# Interface mutations in a minibinder against a Streptomyces Ap4A hydrolase

The target is diadenosine tetraphosphate (Ap4A) hydrolase from Streptomyces, possibly a single domain of it.

Target sequence: MSDVTPRVSALPPRWMPIGDDPELCSAGHWWDAIRAVETTGRRAIELLHEDGATVGPVILDPGGPEPRLYFLVPPGTAADWAEPGTVPLGQKCHVVVPPAGATEPPGLHWHVFPRGPRSLTQGGPLRKALGQARREQSGPAEAVDS

Starting binder, 85 residues: SEIEEKLKELGLEDNKELKELLSKIKNKEIAEKVLEQLKKMLESGYIFKDLDVIRTYVNYMIGKETSKEIKKEAAEVKENILKNR

Structure prediction before any mutation:
Amino acid sequence: MSDVTPRVSALPPRWMPIGDDPELCSAGHWWDAIRAVETTGRRAIELLHEDGATVGPVILDPGGPEPRLYFLVPPGTAADWAEPGTVPLGQKCHVVVPPAGATEPPGLHWHVFPRGPRSLTQGGPLRKALGQARREQSGPAEAVDS
Amino acid sequence: SEIEEKLKELGLEDNKELKELLSKIKNKEIAEKVLEQLKKMLESGYIFKDLDVIRTYVNYMIGKETSKEIKKEAAEVKENILKNR
């Protein structure tokens, strides 16, 4: 086994689009997705890193009414997901998945590139991180009696 | 009207928002790729509730084409500037 491989040594996952175009990929089989507003999602990534948790693939979509991140999570995560300000995407949902070469702005791209099929962000830590990030970014809760 | 004919084949001819979105596509090859992706989604059991995912794909494809045009024009401007003496 070589120990001098580049930072990303694994072959791209089987679900990764081949070529230069994105694909509309079904969620629910290889992964589910959790969509969050970009600013909340970026803070959640920082919180995950601070806790030593794995941050799996993350897609950044700067389009639409507000930029957002898609966290790829284990299949089944979306079914039990309930966190304010986020959108679970599981069975019968689709995500636009950028091609492997789309790793920088502008446009839809991999904010965190896939490192292999087993490196998905885990739902529990992600839910905690997104919740904390959202509370921080909503500003101080109304002060009691203030 | 080629887009409208393809949408009819897919059973989507009555979706005004989808028609409006697709009307933004000037490049015929991009339109064909978008329609192919729509077909794949329908075959996988997708049910149209909103256009978010399709809009995202279309916006990417249009933006990719625009960025290539801008980079080409910028390179041509730089080349002309370097030739100036």

The target site combines strand residues, including Leu24, Arg35, Arg68, His94 and Val96, with loops at Asp20–Pro22 and Pro106–Leu108. The binder approaches with helices 3 and 4 and the loop between them. All structures and outcomes are computational predictions, untested by experiment. Each round mutates the reference, the best design so far.

## Round 1: Q37S, S44A, D52L

This combination is predicted to be deleterious. In helix 3, binder Gln37 hydrogen-bonds to the target's Leu24 backbone and Ser44 to target His94, whereas the replacements only graze these residues. In helix 4, Leu52 lies against target Arg35 and Arg68 but cannot reproduce the aspartate's salt bridges. Lost polar pairing probably explains the decline.

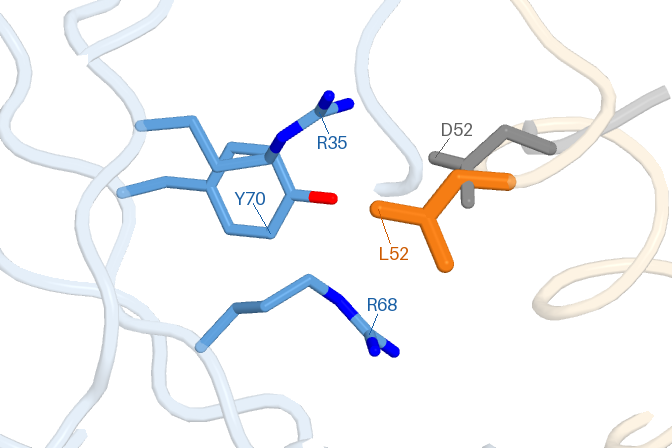
D52L near target Arg35, Arg68 and Tyr70, with the old side chain gray, the new one orange and target residues blue. These views use one predicted model apiece and draw its polar contacts as dashes; the text follows the consensus of the predictions, so the two can differ.

## Round 2: M61D, K64R

The predicted effect is strongly deleterious, and no reliable binding mode emerges. In the reference, binder Met61 rests on target Asp21 and Pro22, while Lys64 bonds to the Asp20 backbone and pairs with Asp21. Arginine conserves the charge, but an aspartate at 61 may be repelled by this acidic loop.

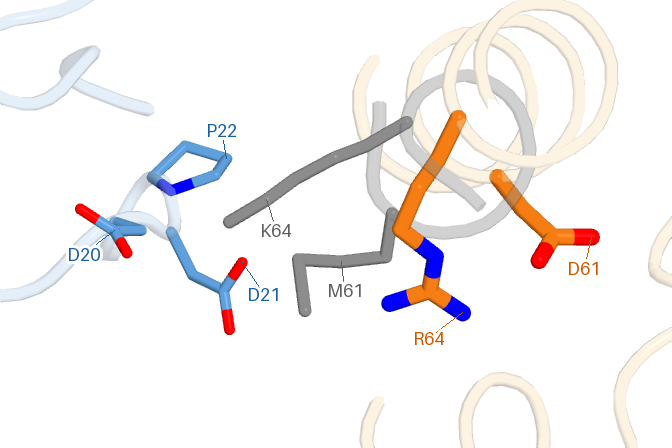
K64R and M61D beside target Asp20, Asp21 and Pro22.

## Round 3: Q37I, M41L, Y46F

These mutations are predicted to be highly deleterious, leaving the binder's placement uncertain. Isoleucine lacks the amide with which binder Gln37 bonds to the target backbone. Binder Met41 normally spans target Leu24 and His94, and loop residue Tyr46 also meets His94, so leucine's branching or phenylalanine's missing hydroxyl could contribute.

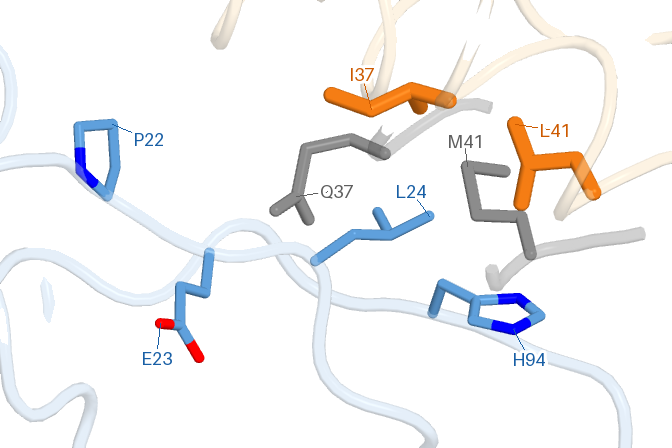
M41L and Q37I with target Pro22, Glu23, Leu24 and His94.

## Round 4: Q37F, M61S

A strongly deleterious effect is predicted, without a dependable pose. Phenylalanine at binder position 37 cannot hydrogen-bond to target Leu24, and serine at 61 is probably too short to replace methionine against target Asp21 and Pro22.

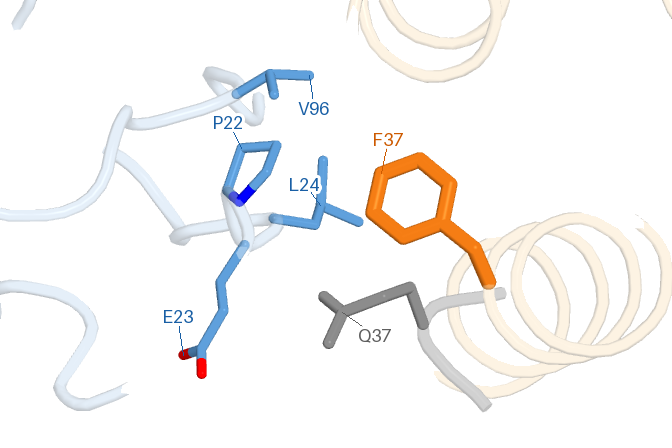
Q37F near target Pro22, Glu23, Leu24 and Val96.

## Round 5: M41F, D52F

The pair is predicted to be severely deleterious, and the binder cannot be placed with confidence. A rigid ring may fit poorly where flexible Met41 meets target Leu24 and His94. Removing binder Asp52 also takes away the counter-charge to target Arg35 and Arg68.

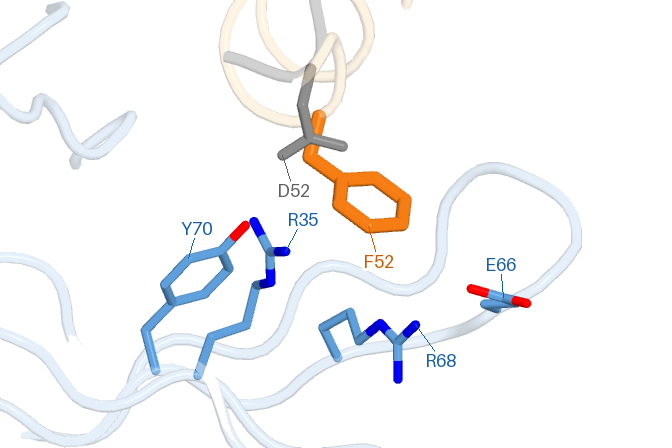
D52F among target Arg35, Glu66, Arg68 and Tyr70.

## Round 6: V53T, M61I

The prediction is strongly deleterious, with no trustworthy complex. Threonine adds a hydroxyl where binder Val53, in helix 4, contacts target His94 and Val95. Isoleucine keeps position 61 hydrophobic, but its branched shape may not reach target Asp21 and Pro22 as methionine does.

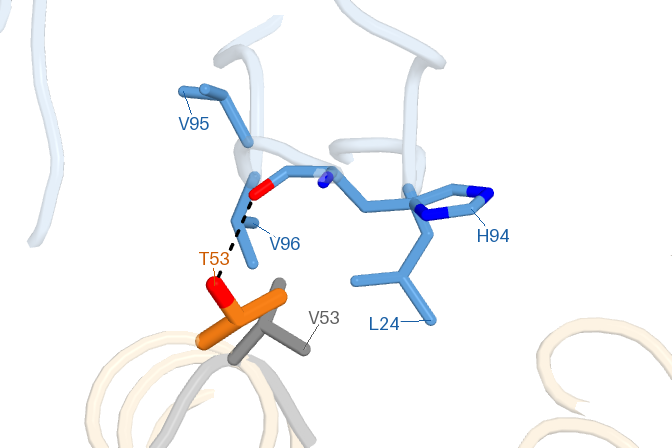
V53T beside target Leu24, His94, Val95 and Val96.

## Round 7: Q37I, Y46F, M61K

This set is predicted to be highly deleterious and yields no settled pose. It alters the binder's contacts with target Leu24, His94 and Pro22 simultaneously. Lysine at 61 might seem suited to target Asp21, but any attraction is insufficient in this combination.

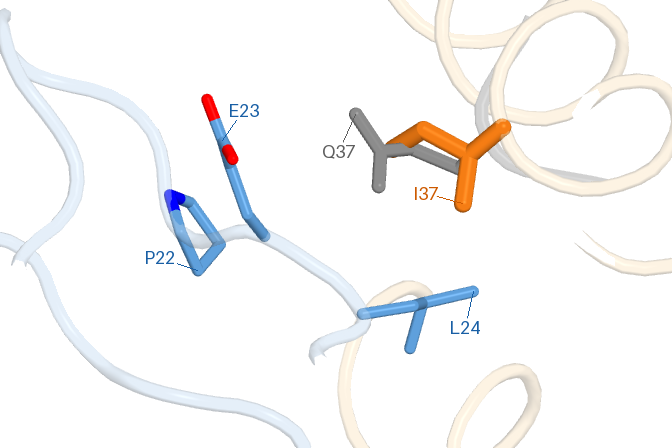
Q37I near target Pro22, Glu23 and Leu24, with the variant superposed on the earlier design's pose.

## Round 8: V53A, S67R

Together these are predicted to be beneficial, and both enter the reference. Binder Ala53 keeps the contact with target His94 while giving up Val95. Further along helix 4, Ser67 had no persistent partner, whereas the longer arginine reaches target Pro106. The extended interface may explain the gain, although alanine's greater helix propensity could also help.

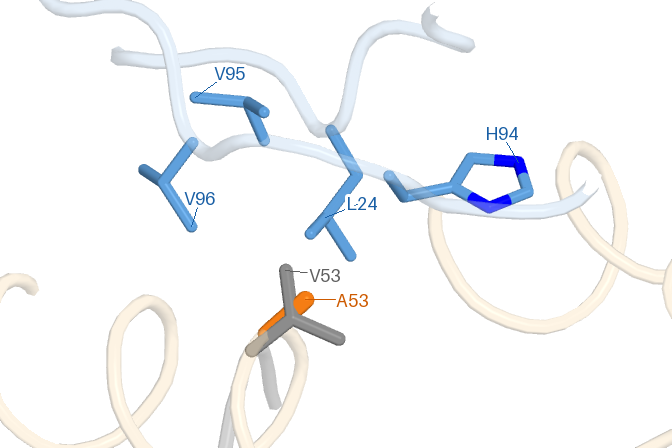
V53A with target Leu24, His94, Val95 and Val96.

## Round 9: Q37H, Y46N, A53P

The predicted result is deleterious. Binder His37 still touches target Leu24 but loses the backbone hydrogen bond. Asn46 gains a hydrogen bond to target His94 and contact with Lys92, and Pro53 stays against His94. Elsewhere, binder Ser44 and Thr56 lose hydrogen bonds to target His94 and Arg68, respectively, and binder Tyr57 leaves Leu24. These losses apparently outweigh the gains.

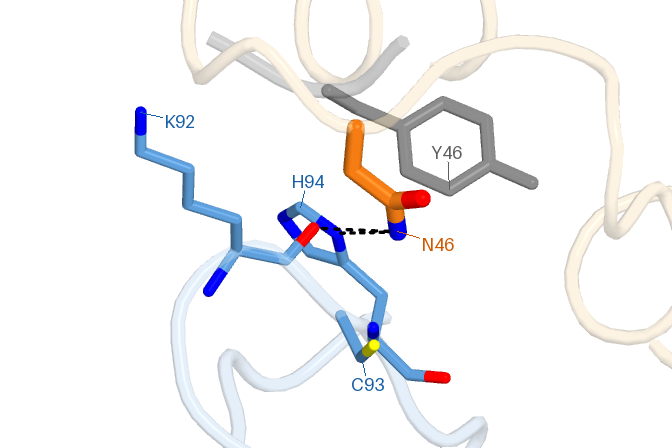
Y46N near target Lys92, Cys93 and His94, with the old binder superposed on the new pose.

## Round 10: F48Y, I54V, Y60E

These changes are predicted to be beneficial, and all are carried forward. In helix 4, binder Tyr60 lay against target Pro22 and Leu108; glutamate instead contacts Gly107 and Leu108 and hydrogen-bonds to the Leu108 backbone. This is the likeliest source of improvement, though it is not isolated. Binder loop position 48 remains without a stable target contact, and 54 still only brushes target Leu24.

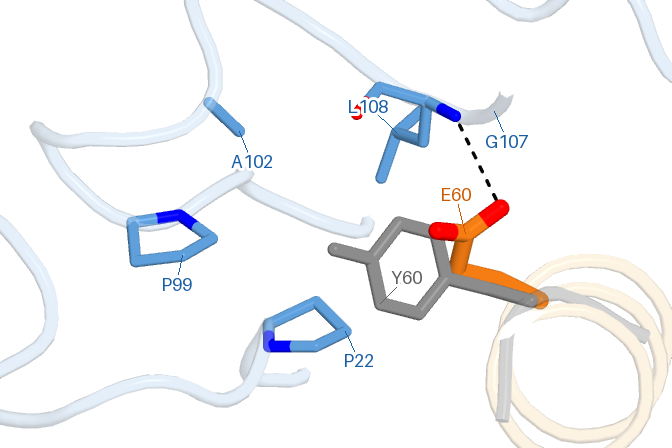
Y60E among target Pro22, Pro99, Ala102, Gly107 and Leu108.

## Round 11: E4D, K64M

The pair is predicted to be neutral and is not retained. Binder position 4, in helix 1, has no lasting target contact with either residue. Met64 gives up lysine's bonds to target Asp20 and Asp21 and settles against Pro22, suggesting that nonpolar contact can compensate here.

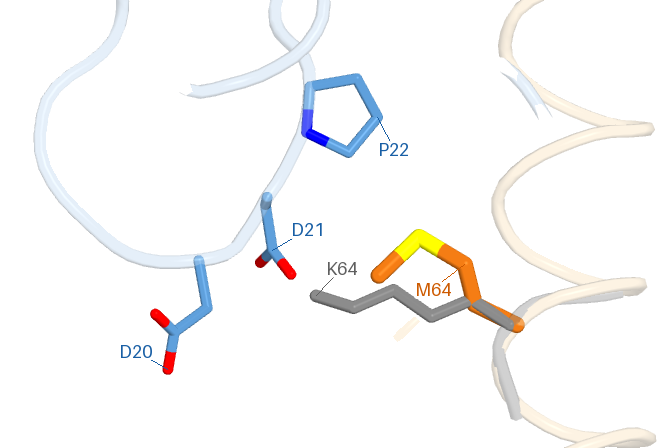
K64M beside target Asp20, Asp21 and Pro22.

## Round 12: E60Y, R67K

A strongly deleterious outcome is predicted. Binder Tyr60 returns to target Pro22 and Leu108 without the backbone hydrogen bond, while Lys67 scarcely reaches target Pro106. Binder Tyr46 gains contact with target Lys92, but the looser hold on the Pro106–Leu108 loop appears to dominate.

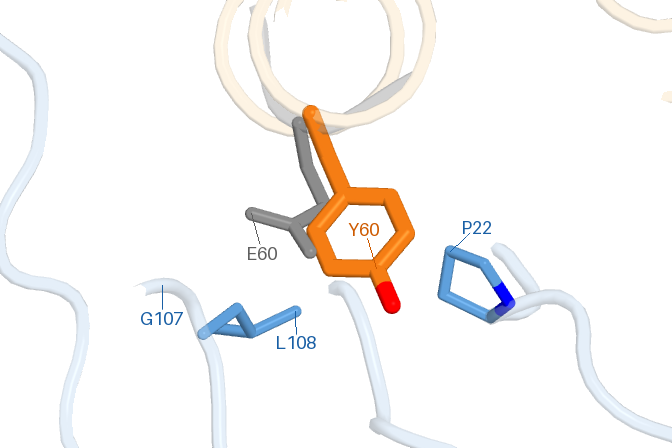
E60Y with target Pro22, Gly107 and Leu108.

## Round 13: M41Q, Y57W, E60N

This variant is predicted to be deleterious, and its pose shifts. Binder Gln41 trades methionine's packing for a hydrogen bond to the target's Leu24 backbone. Trp57, in helix 4, keeps tyrosine's contacts with target Leu24 and Val96 and bonds to the Pro22 backbone. Asn60 retains the bond to target Leu108 and adds another to target Asp61. However, binder Lys33 loses its salt bridge to target Asp21, Gln37 its backbone bond, and Tyr46 its contact with target His94. The rearrangement seemingly costs more than it brings.

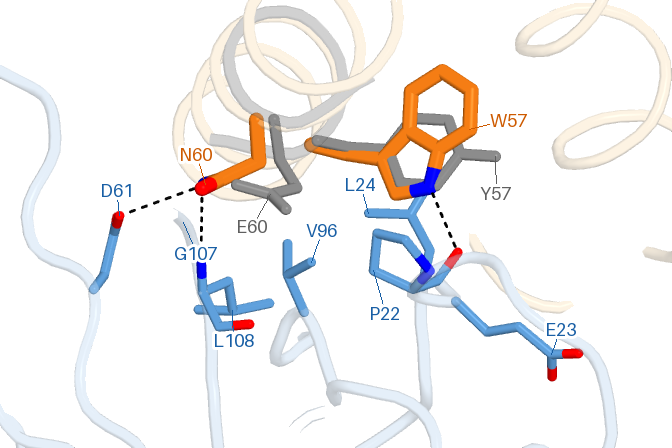
Y57W and E60N with target Pro22, Glu23, Leu24, Asp61, Val96, Gly107 and Leu108.

## Round 14: K40L, Y57M, E60D

The mutations are predicted to be deleterious. In helix 3, binder Leu40 loses lysine's marginal contact with target Glu23. Met57 covers target Leu24 and Val96 but misses Pro22, and the shorter Asp60 keeps the Leu108 hydrogen bond but loses Gly107. Reduced coverage is a plausible cause.

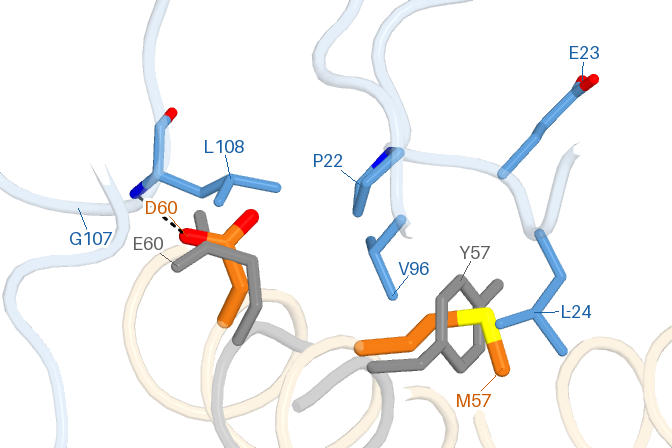
Y57M and E60D near target Pro22, Glu23, Leu24, Val96, Gly107 and Leu108.

## Round 15: K33W, Y46F, M61K

The predicted effect is severely deleterious, with the binding mode unresolved. Tryptophan in helix 3 cannot form binder Lys33's salt bridge to target Asp21. The other mutations recur from round 7, altering the binder residues that meet target His94 and Pro22, so no single cause can be assigned.

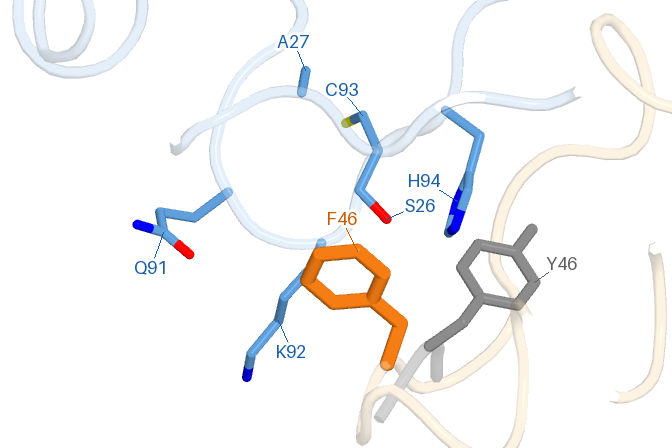
Y46F beside target Ser26, Ala27, Gln91, Lys92, Cys93 and His94.

## Round 16: Q37I, M61D, R67Y

This combination is predicted to be strongly deleterious and gives no credible pose. It removes the binder amide that bonds to target Leu24, puts an acid where methionine faced target Asp21, and replaces the arginine that reached target Pro106. Any of these could contribute.

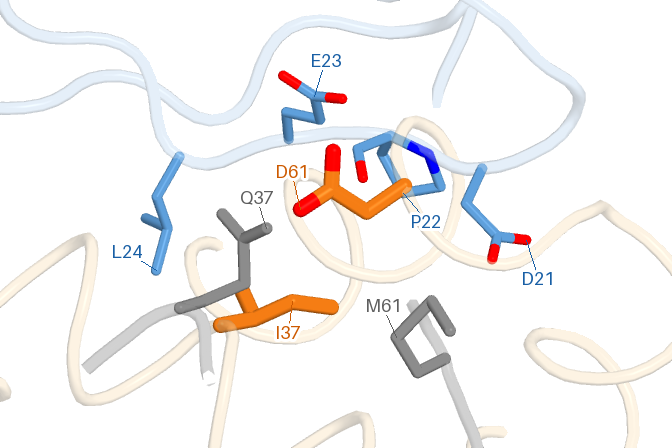
Q37I and M61D near target Asp21, Pro22, Glu23 and Leu24, with the variant superposed on the earlier design's pose.

## Round 17: E60H, R67S

The prediction is deleterious. Like tyrosine, binder His60 lies against target Pro22 and Leu108 without glutamate's backbone hydrogen bond, and Ser67 no longer reaches target Pro106. As in round 12, weaker engagement of this loop probably underlies the decline.

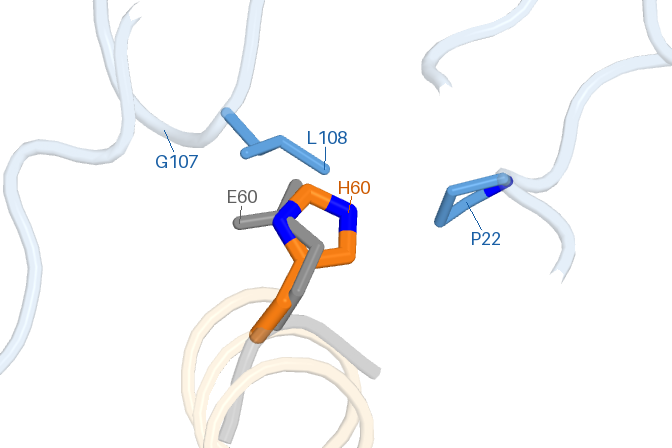
E60H with target Pro22, Gly107 and Leu108.

## Final design and what the target favors

The best design is the round 10 reference, carrying F48Y, V53A, I54V, Y60E and S67R. It is predicted to be far better than the start, with a confidently modelled interface.

Final sequence: SEIEEKLKELGLEDNKELKELLSKIKNKEIAEKVLEQLKKMLESGYIYKDLDAVRTYVNEMIGKETRKEIKKEAAEVKENILKNR

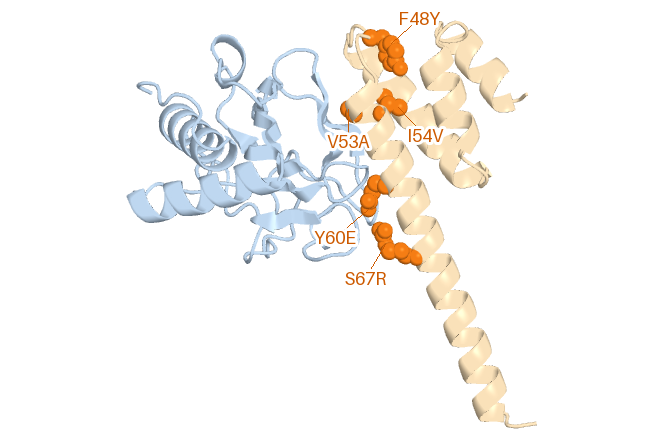
The final complex, with the target pale blue, the binder pale orange and side chains that differ from the start as orange spheres.

The predictions favor a binder that covers the target's Leu24, His94 and Val96 with Met41, Tyr46, a small Ala53 and an aromatic Tyr57. Around this patch, they favor matched polar groups: binder Gln37 for the target's Leu24 backbone, Asp52 for target Arg35 and Arg68, Thr56 for Arg68, and Lys33 for target Asp21. The target's Pro106–Leu108 loop is best served by glutamate at binder position 60 and arginine at 67. Binder position 64 appears to accept lysine or methionine.

The predictions argue against hydrophobic replacements for binder Gln37 or Asp52, rings at 60 and shorter side chains at 67. Every variant that replaces binder Met61 or carries Y46F lacks a reliable pose. Because mutations always come in groups, these preferences remain inferences, but they favor preserving the central contacts while extending toward the neighboring loop.